Substitutions in a minibinder against Mesonia arginyl-tRNA synthetase

The target is arginyl-tRNA synthetase from Mesonia, possibly a single domain of it.

Target sequence: MLFNVSYRNPKITNTINQTVGLPFTLKERFALKGIGSGKLYINSSSIEIHNLLVLDSYLNVCNIEIRPDGIILGFRSLLESYALIIPYYQLKIYKGKAEEYSIYGNKHFVKIKADSPKIHRFMKKTLALKADHSSSSNQGYY

Starting binder sequence: EDLSMKLKGTTTIKNPFPEGNMVLIAFNLEGKPKVVTVEAEKKGDTADIKVFDKDDKQLDPKKVSKAVKFDPKTNSLTFDAKELLKLIQ

Co-folded model of the target and the binder:
Amino acid sequence: MLFNVSYRNPKITNTINQTVGLPFTLKERFALKGIGSGKLYINSSSIEIHNLLVLDSYLNVCNIEIRPDGIILGFRSLLESYALIIPYYQLKIYKGKAEEYSIYGNKHFVKIKADSPKIHRFMKKTLALKADHSSSSNQGYY
Amino acid sequence: EDLSMKLKGTTTIKNPFPEGNMVLIAFNLEGKPKVVTVEAEKKGDTADIKVFDKDDKQLDPKKVSKAVKFDPKTNSLTFDAKELLKLIQ
Repeated sequence: MLFNVSYRNPKITNTINQTVGLPFTLKERFALKGIGSGKLYINSSSIEIHNLLVLDSYLNVCNIEIRPDGIILGFRSLLESYALIIPYYQLKIYKGKAEEYSIYGNKHFVKIKADSPKIHRFMKKTLALKADHSSSSNQGYY
Repeated sequence: EDLSMKLKGTTTIKNPFPEGNMVLIAFNLEGKPKVVTVEAEKKGDTADIKVFDKDDKQLDPKKVSKAVKFDPKTNSLTFDAKELLKLIQ
């Protein structure tokens, strides 16, 4: 699911939280040693994301936030913020090359440059959380 | 079908290198919260295989060949959950 998140909208916020879970608590973020990728450079992307990116100044950057039940891939276009929301059951991460990761969520994808150990550790952490999620109930707790 | 989620017993993945010559797969072993990450790089008729724990520490390379095998005839990777568990003990 790809949303424009530039404007506060409770319906979009609720949909995001229902899809990928609530934000991790401060204790959980500390235990995870952070939940954000930092800046990632985009080598290529699926058509809807590509069309938004080419309208901007060629920064072609995104970031990833980890949630309990998935990820949020954020990017900007023309002063607006967009979020690709990917639950773990739709998330696919490929490493077909030494310095690139391909991130798929249903019909959407982003290929990011992986030119530092920090990026490789973050991607492995994300995959590990996805694998661990399938062993624990993903119905959550009430 | 997503093979990166659970691993019990032995599992074979055919055509494991759909995008270039590398693959990275995370496994949940035997339905427990014990996770490994397997990285494979195809080099002709062989594959360089590394296994990492949940903290990104590489596990003993000498024991990896029993846990993960590449078959060049079928272009497949085979994973053994029991042997992978022995790596993280």

All structures and effects described here come from computation, and none has been measured in an experiment.

1. Glu39Ala decreases predicted affinity relative to the starting design. Glu39, on the binder's fourth strand, forms a salt bridge with target Lys95. Alanine has neither the charge nor the reach for this and makes no lasting contact. A backbone hydrogen bond appears between binder Glu1 and target Tyr94, but apparently does not make up for the lost ion pair.

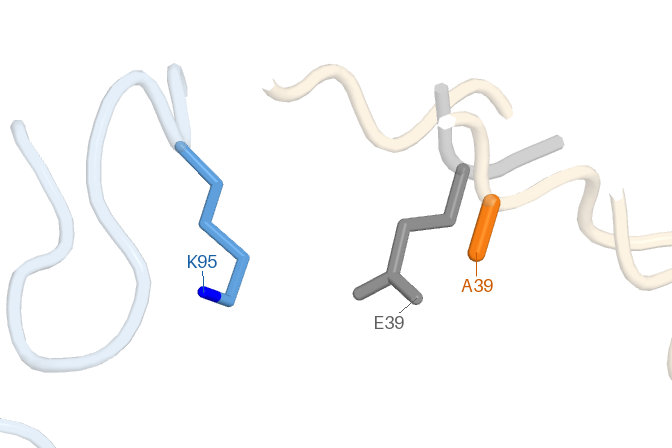
Glu39Ala beside target Lys95, with the old side chain in gray, the new one in orange and the target residue in blue. Dashes in these pictures mark polar contacts in a single prediction; the discussion ignores those that don't recur across predictions.

2. With Met22Asn and Asp56Glu together, predicted affinity decreases. Met22, on the binder's third strand, lies against target Lys95, Lys97 and Ala98 and shares a main-chain hydrogen bond with Gly96; asparagine keeps only the two lysine contacts. In a binder loop, Glu56 still rests on target Arg121 but loses the salt bridge that aspartate makes with Lys124, despite having the same charge. Either loss could account for the result.

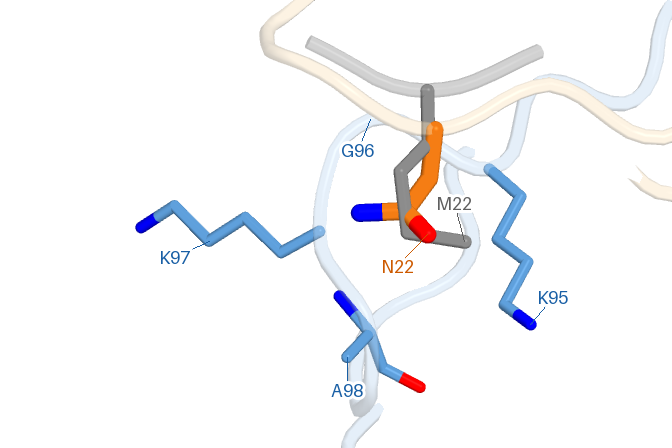
Met22Asn with target Lys95, Gly96, Lys97 and Ala98.

3. The candidate carrying Phe27Asp and Lys32Asp shows a large decrease in predicted affinity and cannot be placed reliably on the target. Beforehand, binder Phe27 on the third strand only grazes target Ala131, and the binder's loop residue Lys32 has no stable partner, so lost contacts explain little. Replacing an aromatic strand residue with aspartate may destabilize the binder itself.

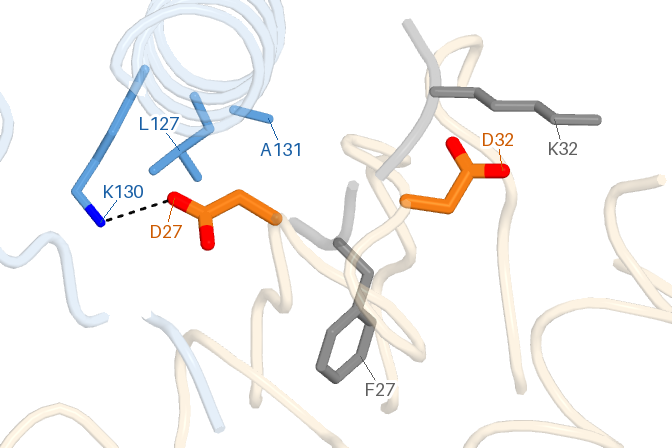
Phe27Asp and Lys32Asp with target Leu127, Lys130 and Ala131.

4. Ala26Phe sharply decreases predicted affinity. The methyl group of Ala26, on the binder's third strand, sits against Leu127 in a target helix, and with phenylalanine there the model finds no convincing complex. The likely reason is that strand and helix approach too closely to admit a ring.

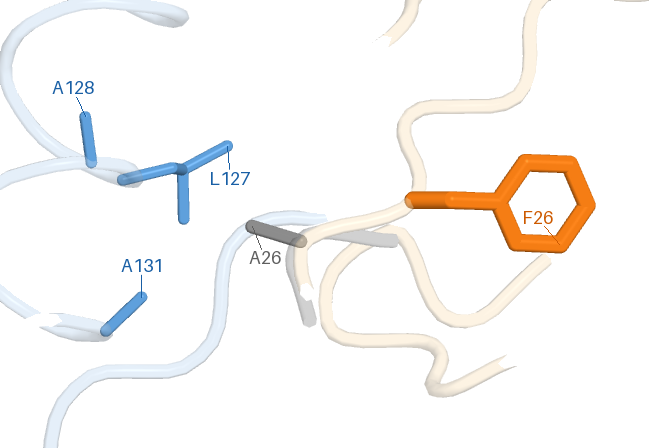
Ala26Phe with target Leu127, Ala128 and Ala131.

5. Pairing Glu19Asp with Ala26Gly greatly decreases predicted affinity and leaves the binding mode uncertain. The binder's loop residue Glu19 only brushes target Gly96, Ser102 and Lys111 in the starting design. Glycine at binder position 26 removes the methyl that meets target Leu127 and may also loosen the strand. That would fit a site suited to alanine's size, although the two substitutions are not separated here.

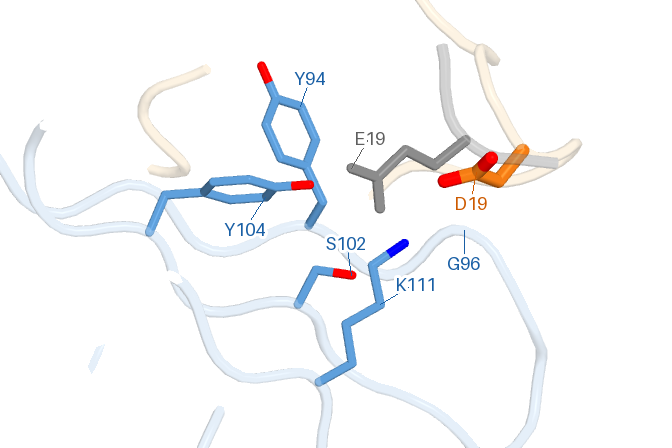
Glu19Asp, overlaid on the earlier design's pose, with target Tyr94, Gly96, Ser102, Tyr104 and Lys111.

6. Met5Thr and Glu39Tyr produce a large decrease in predicted affinity, and no well-defined complex emerges. Met5, on the binder's first strand, has no consistent contact with the target, so any effect there is probably indirect. Tyrosine at binder position 39, like alanine before it, cannot form the salt bridge to target Lys95. The greater damage here could come from the ring's bulk or from the accompanying threonine.

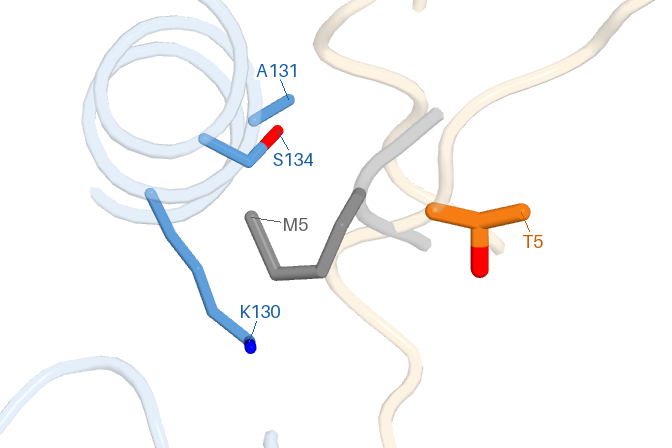
Met5Thr, overlaid on the earlier design's pose, with target Lys130, Ala131 and Ser134.

7. With Thr37His and Phe79His together, predicted affinity increases, and both are carried forward in what is now the best design so far. Thr37, on the binder's fourth strand, hardly reaches target Lys124, whereas histidine lies against it and hydrogen-bonds to its backbone. Position 79, on the binder's seventh strand, makes no persistent contact before or after, so His37 is the likelier contributor, though it is not tested alone. The interface also shifts. Binder Ser4 gains a hydrogen bond to the backbone of target Leu127, and binder Glu19 and Leu24 settle against target Tyr94 and Lys95, respectively. In exchange, binder Asn28 loses its packing with target Ser135, as does binder Val35 with target Ala131 and Asp132.

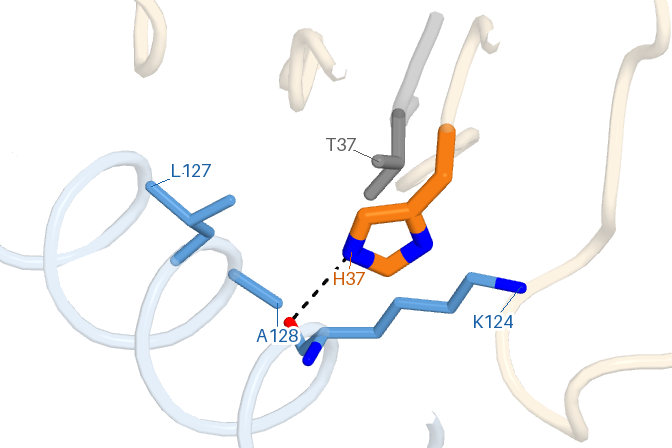
Thr37His with target Lys124, Leu127 and Ala128.

8. Adding Asn21Tyr and Leu24Asn to this design greatly decreases predicted affinity, with no dependable placement of the binder. Leu24, on the binder's third strand, nestles among target Lys95, Tyr101, Lys124 and Leu127. A polar amide probably suits that environment poorly, since even the lysines offer long aliphatic stems. Binder Asn21 hydrogen-bonds to target Gly96 through the main chain, which tyrosine could do in principle, but the substitution may reshape its loop.

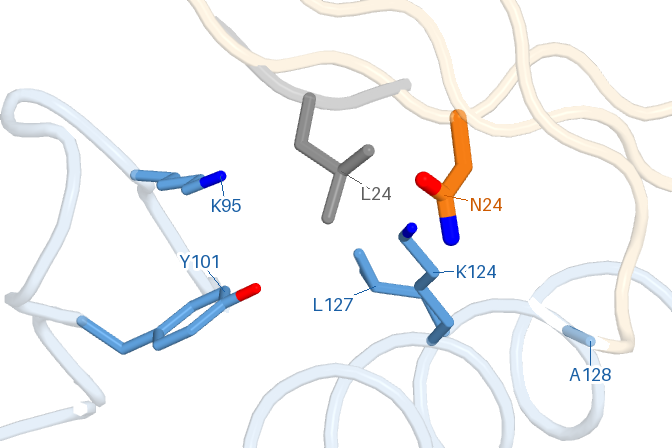
Leu24Asn, overlaid on the earlier design's pose, with target Lys95, Tyr101, Lys124 and Leu127.

9. Asp2Asn combined with Glu19Asp decreases predicted affinity steeply, and the complex becomes ill-defined. The first substitution removes the charge with which binder Asp2, in the N-terminal loop, pairs with target Lys130. The second shortens binder Glu19, which in the best design so far lies against target Tyr94 and Tyr104 and hydrogen-bonds to Ser102 and Tyr104. Both candidates containing Glu19Asp fare badly, suggesting that reach matters, but each carries another change.

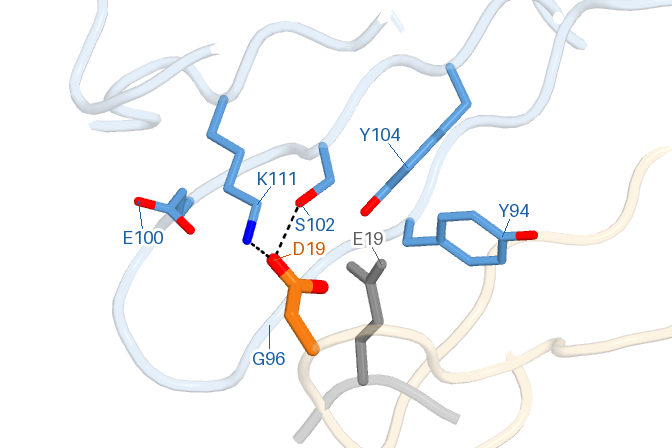
Glu19Asp with target Tyr94, Ser102, Tyr104 and Lys111.

10. For Ala26Lys with Phe52Tyr, the decrease in predicted affinity is large, and the binder's position is unresolved. Phe52, on the binder's fifth strand, makes only glancing contact with target Lys124 beforehand. Lysine at binder position 26 is the stronger suspect, because it puts a long, charged chain where a methyl meets target Leu127, and phenylalanine alone is already poorly tolerated there.

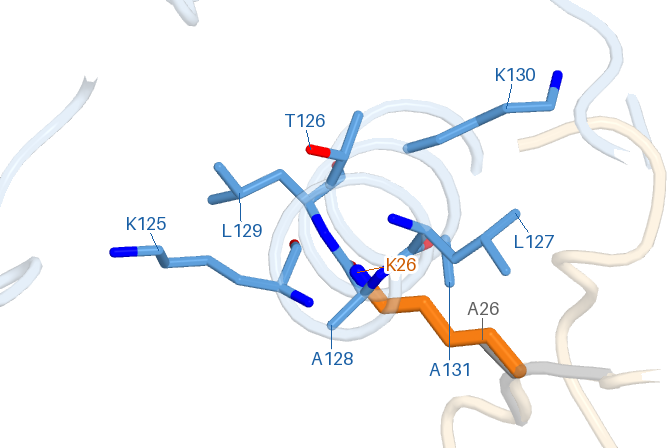
Ala26Lys, overlaid on the earlier design's pose, with target residues Lys125 through Ala131.

11. The candidate with Leu24Phe and Phe52Pro shows a sharp decrease in predicted affinity and yields no trustworthy complex. Phenylalanine keeps binder position 24 hydrophobic, but its rigid ring may not fit where leucine sits among target Lys95, Tyr101, Lys124 and Leu127. At binder position 52 there is little target contact to lose, but proline removes a backbone NH and could distort the fifth strand.

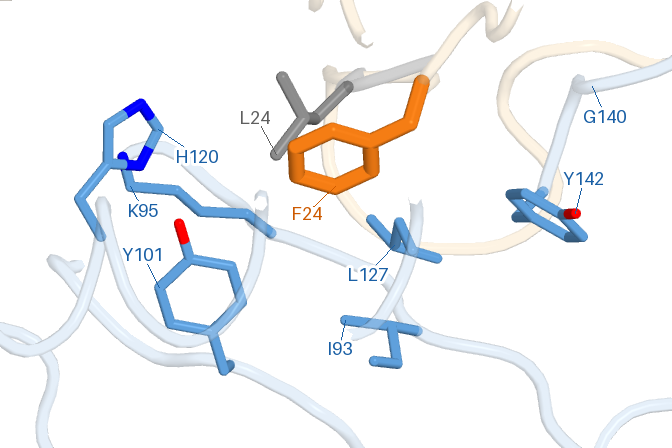
Leu24Phe with target Ile93, Lys95, Tyr101 and Leu127.

12. When Glu19Leu and Asn28Pro are introduced, predicted affinity decreases greatly and no clear binding mode remains. Leucine cannot make the side-chain hydrogen bonds of binder Glu19 to target Ser102 and Tyr104. Asn28, on the binder's third strand, touches target Ala131 and hydrogen-bonds to Asp132 and Ser135; proline lacks its side-chain amide and fits poorly in a strand. The pair thus plausibly strips polar contacts from two separate patches.

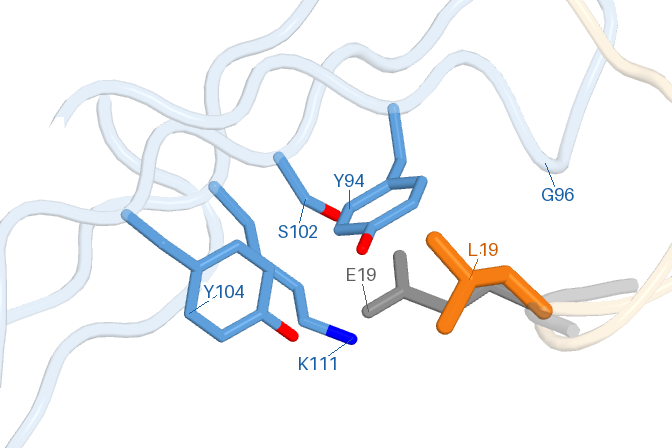
Glu19Leu, overlaid on the earlier design's pose, with target Tyr94, Ser102, Tyr104 and Lys111.

13. Asp56Gly causes a large decrease in predicted affinity. From its loop, binder Asp56 rests against target Arg121 and forms a salt bridge with Lys124, placing a negative charge beside a basic stretch of helix. With glycine the binder can no longer be positioned with confidence. Loss of the ion pair is a reasonable explanation, consistent with the Asp56Glu candidate, and added loop flexibility may contribute.

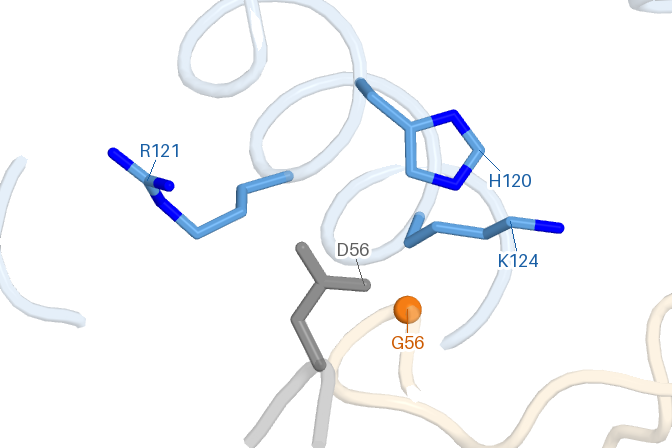
Asp56Gly with target His120, Arg121 and Lys124.

14. Lys32Met causes a large increase in predicted affinity and joins His37 and His79 in the best design so far. Lysine in this binder loop has no settled contact, whereas methionine lies against Ala128, Leu129 and Asp132 on the target helix. A flexible, uncharged chain presumably covers the nonpolar alanine and leucine surface without the cost of desolvating a charge. The aspartate tried here in candidate 3 would offer no such cover and might be repelled by target Asp132.

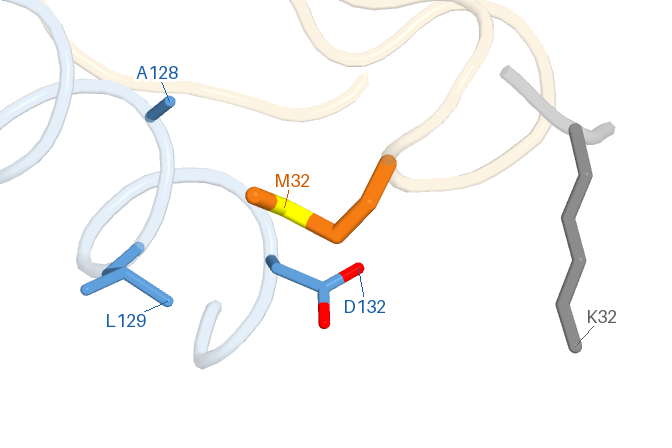
Lys32Met, with the old binder overlaid on the new pose, beside target Ala128, Leu129 and Asp132.

15. On this background, Leu3Ala and Ser4His strongly decrease predicted affinity. Leu3, in the binder's N-terminal loop, leans on target Tyr94, and alanine loses that contact. On the binder's first strand, His4 still touches target Lys130 and Ala131 but lacks serine's hydrogen bonds to the backbone of target Leu127 and Ala131, which probably need a small group close to the helix. Binder Met32 also loses contact with target Leu129, so the cost may be spread over several sites.

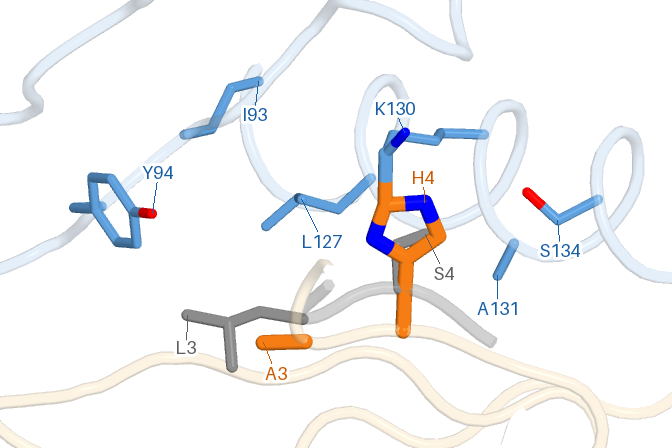
Leu3Ala and Ser4His with target Tyr94, Leu127, Lys130 and Ala131.

16. With His37Arg, predicted affinity decreases sharply. Binder His37 lies against target Lys124 and hydrogen-bonds to its backbone, while the arginine candidate has no reliably modelled complex. Arginine can also donate hydrogen bonds, but it is longer and brings a positive charge next to the lysine. Since both threonine and histidine are accommodated, crowding or repulsion seems more likely than the loss of one bond alone.

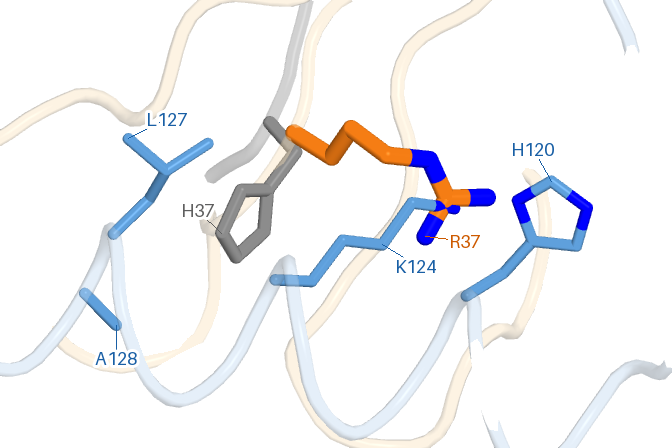
His37Arg, overlaid on the earlier design's pose, with target His120, Lys124, Leu127 and Ala128.

17. Lys6Glu decreases predicted affinity. Lys6, on the binder's first strand, lies against target Asp132, whereas glutamate contacts target Ser135 instead. The lysine is not modelled as forming a salt bridge, but reversing its charge next to an aspartate is probably unfavorable and would explain the move.

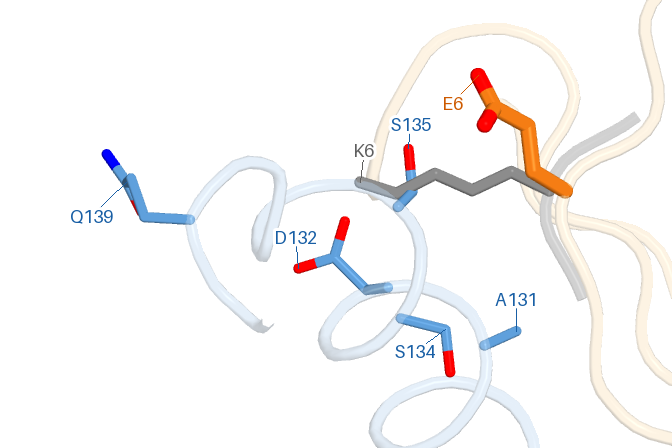
Lys6Glu with target Ala131, Asp132, Ser134, Ser135 and Gln139.

The best design overall is candidate 14, which carries Lys32Met, Thr37His and Phe79His. Its predicted affinity is far higher than that of the starting design, and its interface is modelled with confidence.

Final binder sequence: EDLSMKLKGTTTIKNPFPEGNMVLIAFNLEGMPKVVHVEAEKKGDTADIKVFDKDDKQLDPKKVSKAVKFDPKTNSLTHDAKELLKLIQ

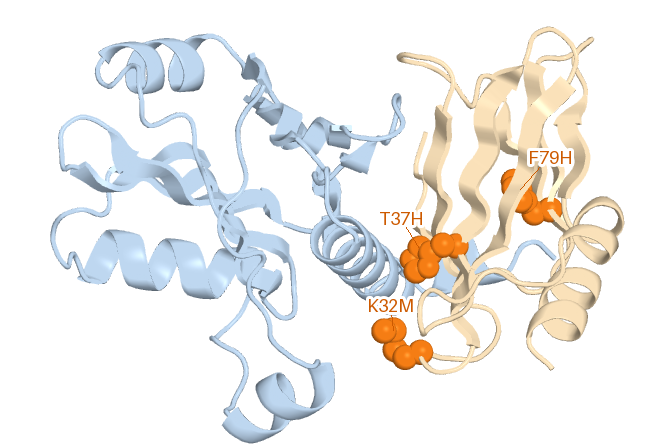
The whole final complex, with the target in pale blue, the binder in pale orange and the side chains that differ from the start as orange spheres.

The predictions favor a binder that covers the target helix from Lys124 to Asp132 with nonpolar side chains of well-matched size: leucine at binder position 24, alanine at 26 and methionine at 32, the last being the only gain traced to a single substitution. They also favor hydrogen bonds to that helix's backbone from binder His37 and Ser4. Alongside, the main chain of binder residues 21 to 23 pairs with target Lys95 and Gly96, with binder Met22 covering that loop and binder Leu3 against target Tyr94.

Around these contacts, the preferred design meets the target's lysines with acids: binder Glu39 with Lys95, Asp56 with Lys124, Asp2 with Lys130 and Glu19 with Lys111. Single substitutions support the first two, while the others are changed only in combination. Near target Asp132, the binder is better off with Lys6 than with an acid, and its Asn28 supplies a hydrogen bond. The clearest changes to avoid in the binder are bulk at 26, arginine at 37, glutamate at 6 and removal of the acids at 39 and 56. Paired substitutions also argue, less directly, against replacing Leu24, altering the length of Glu19 or Asp56, and putting proline or glycine into the strands.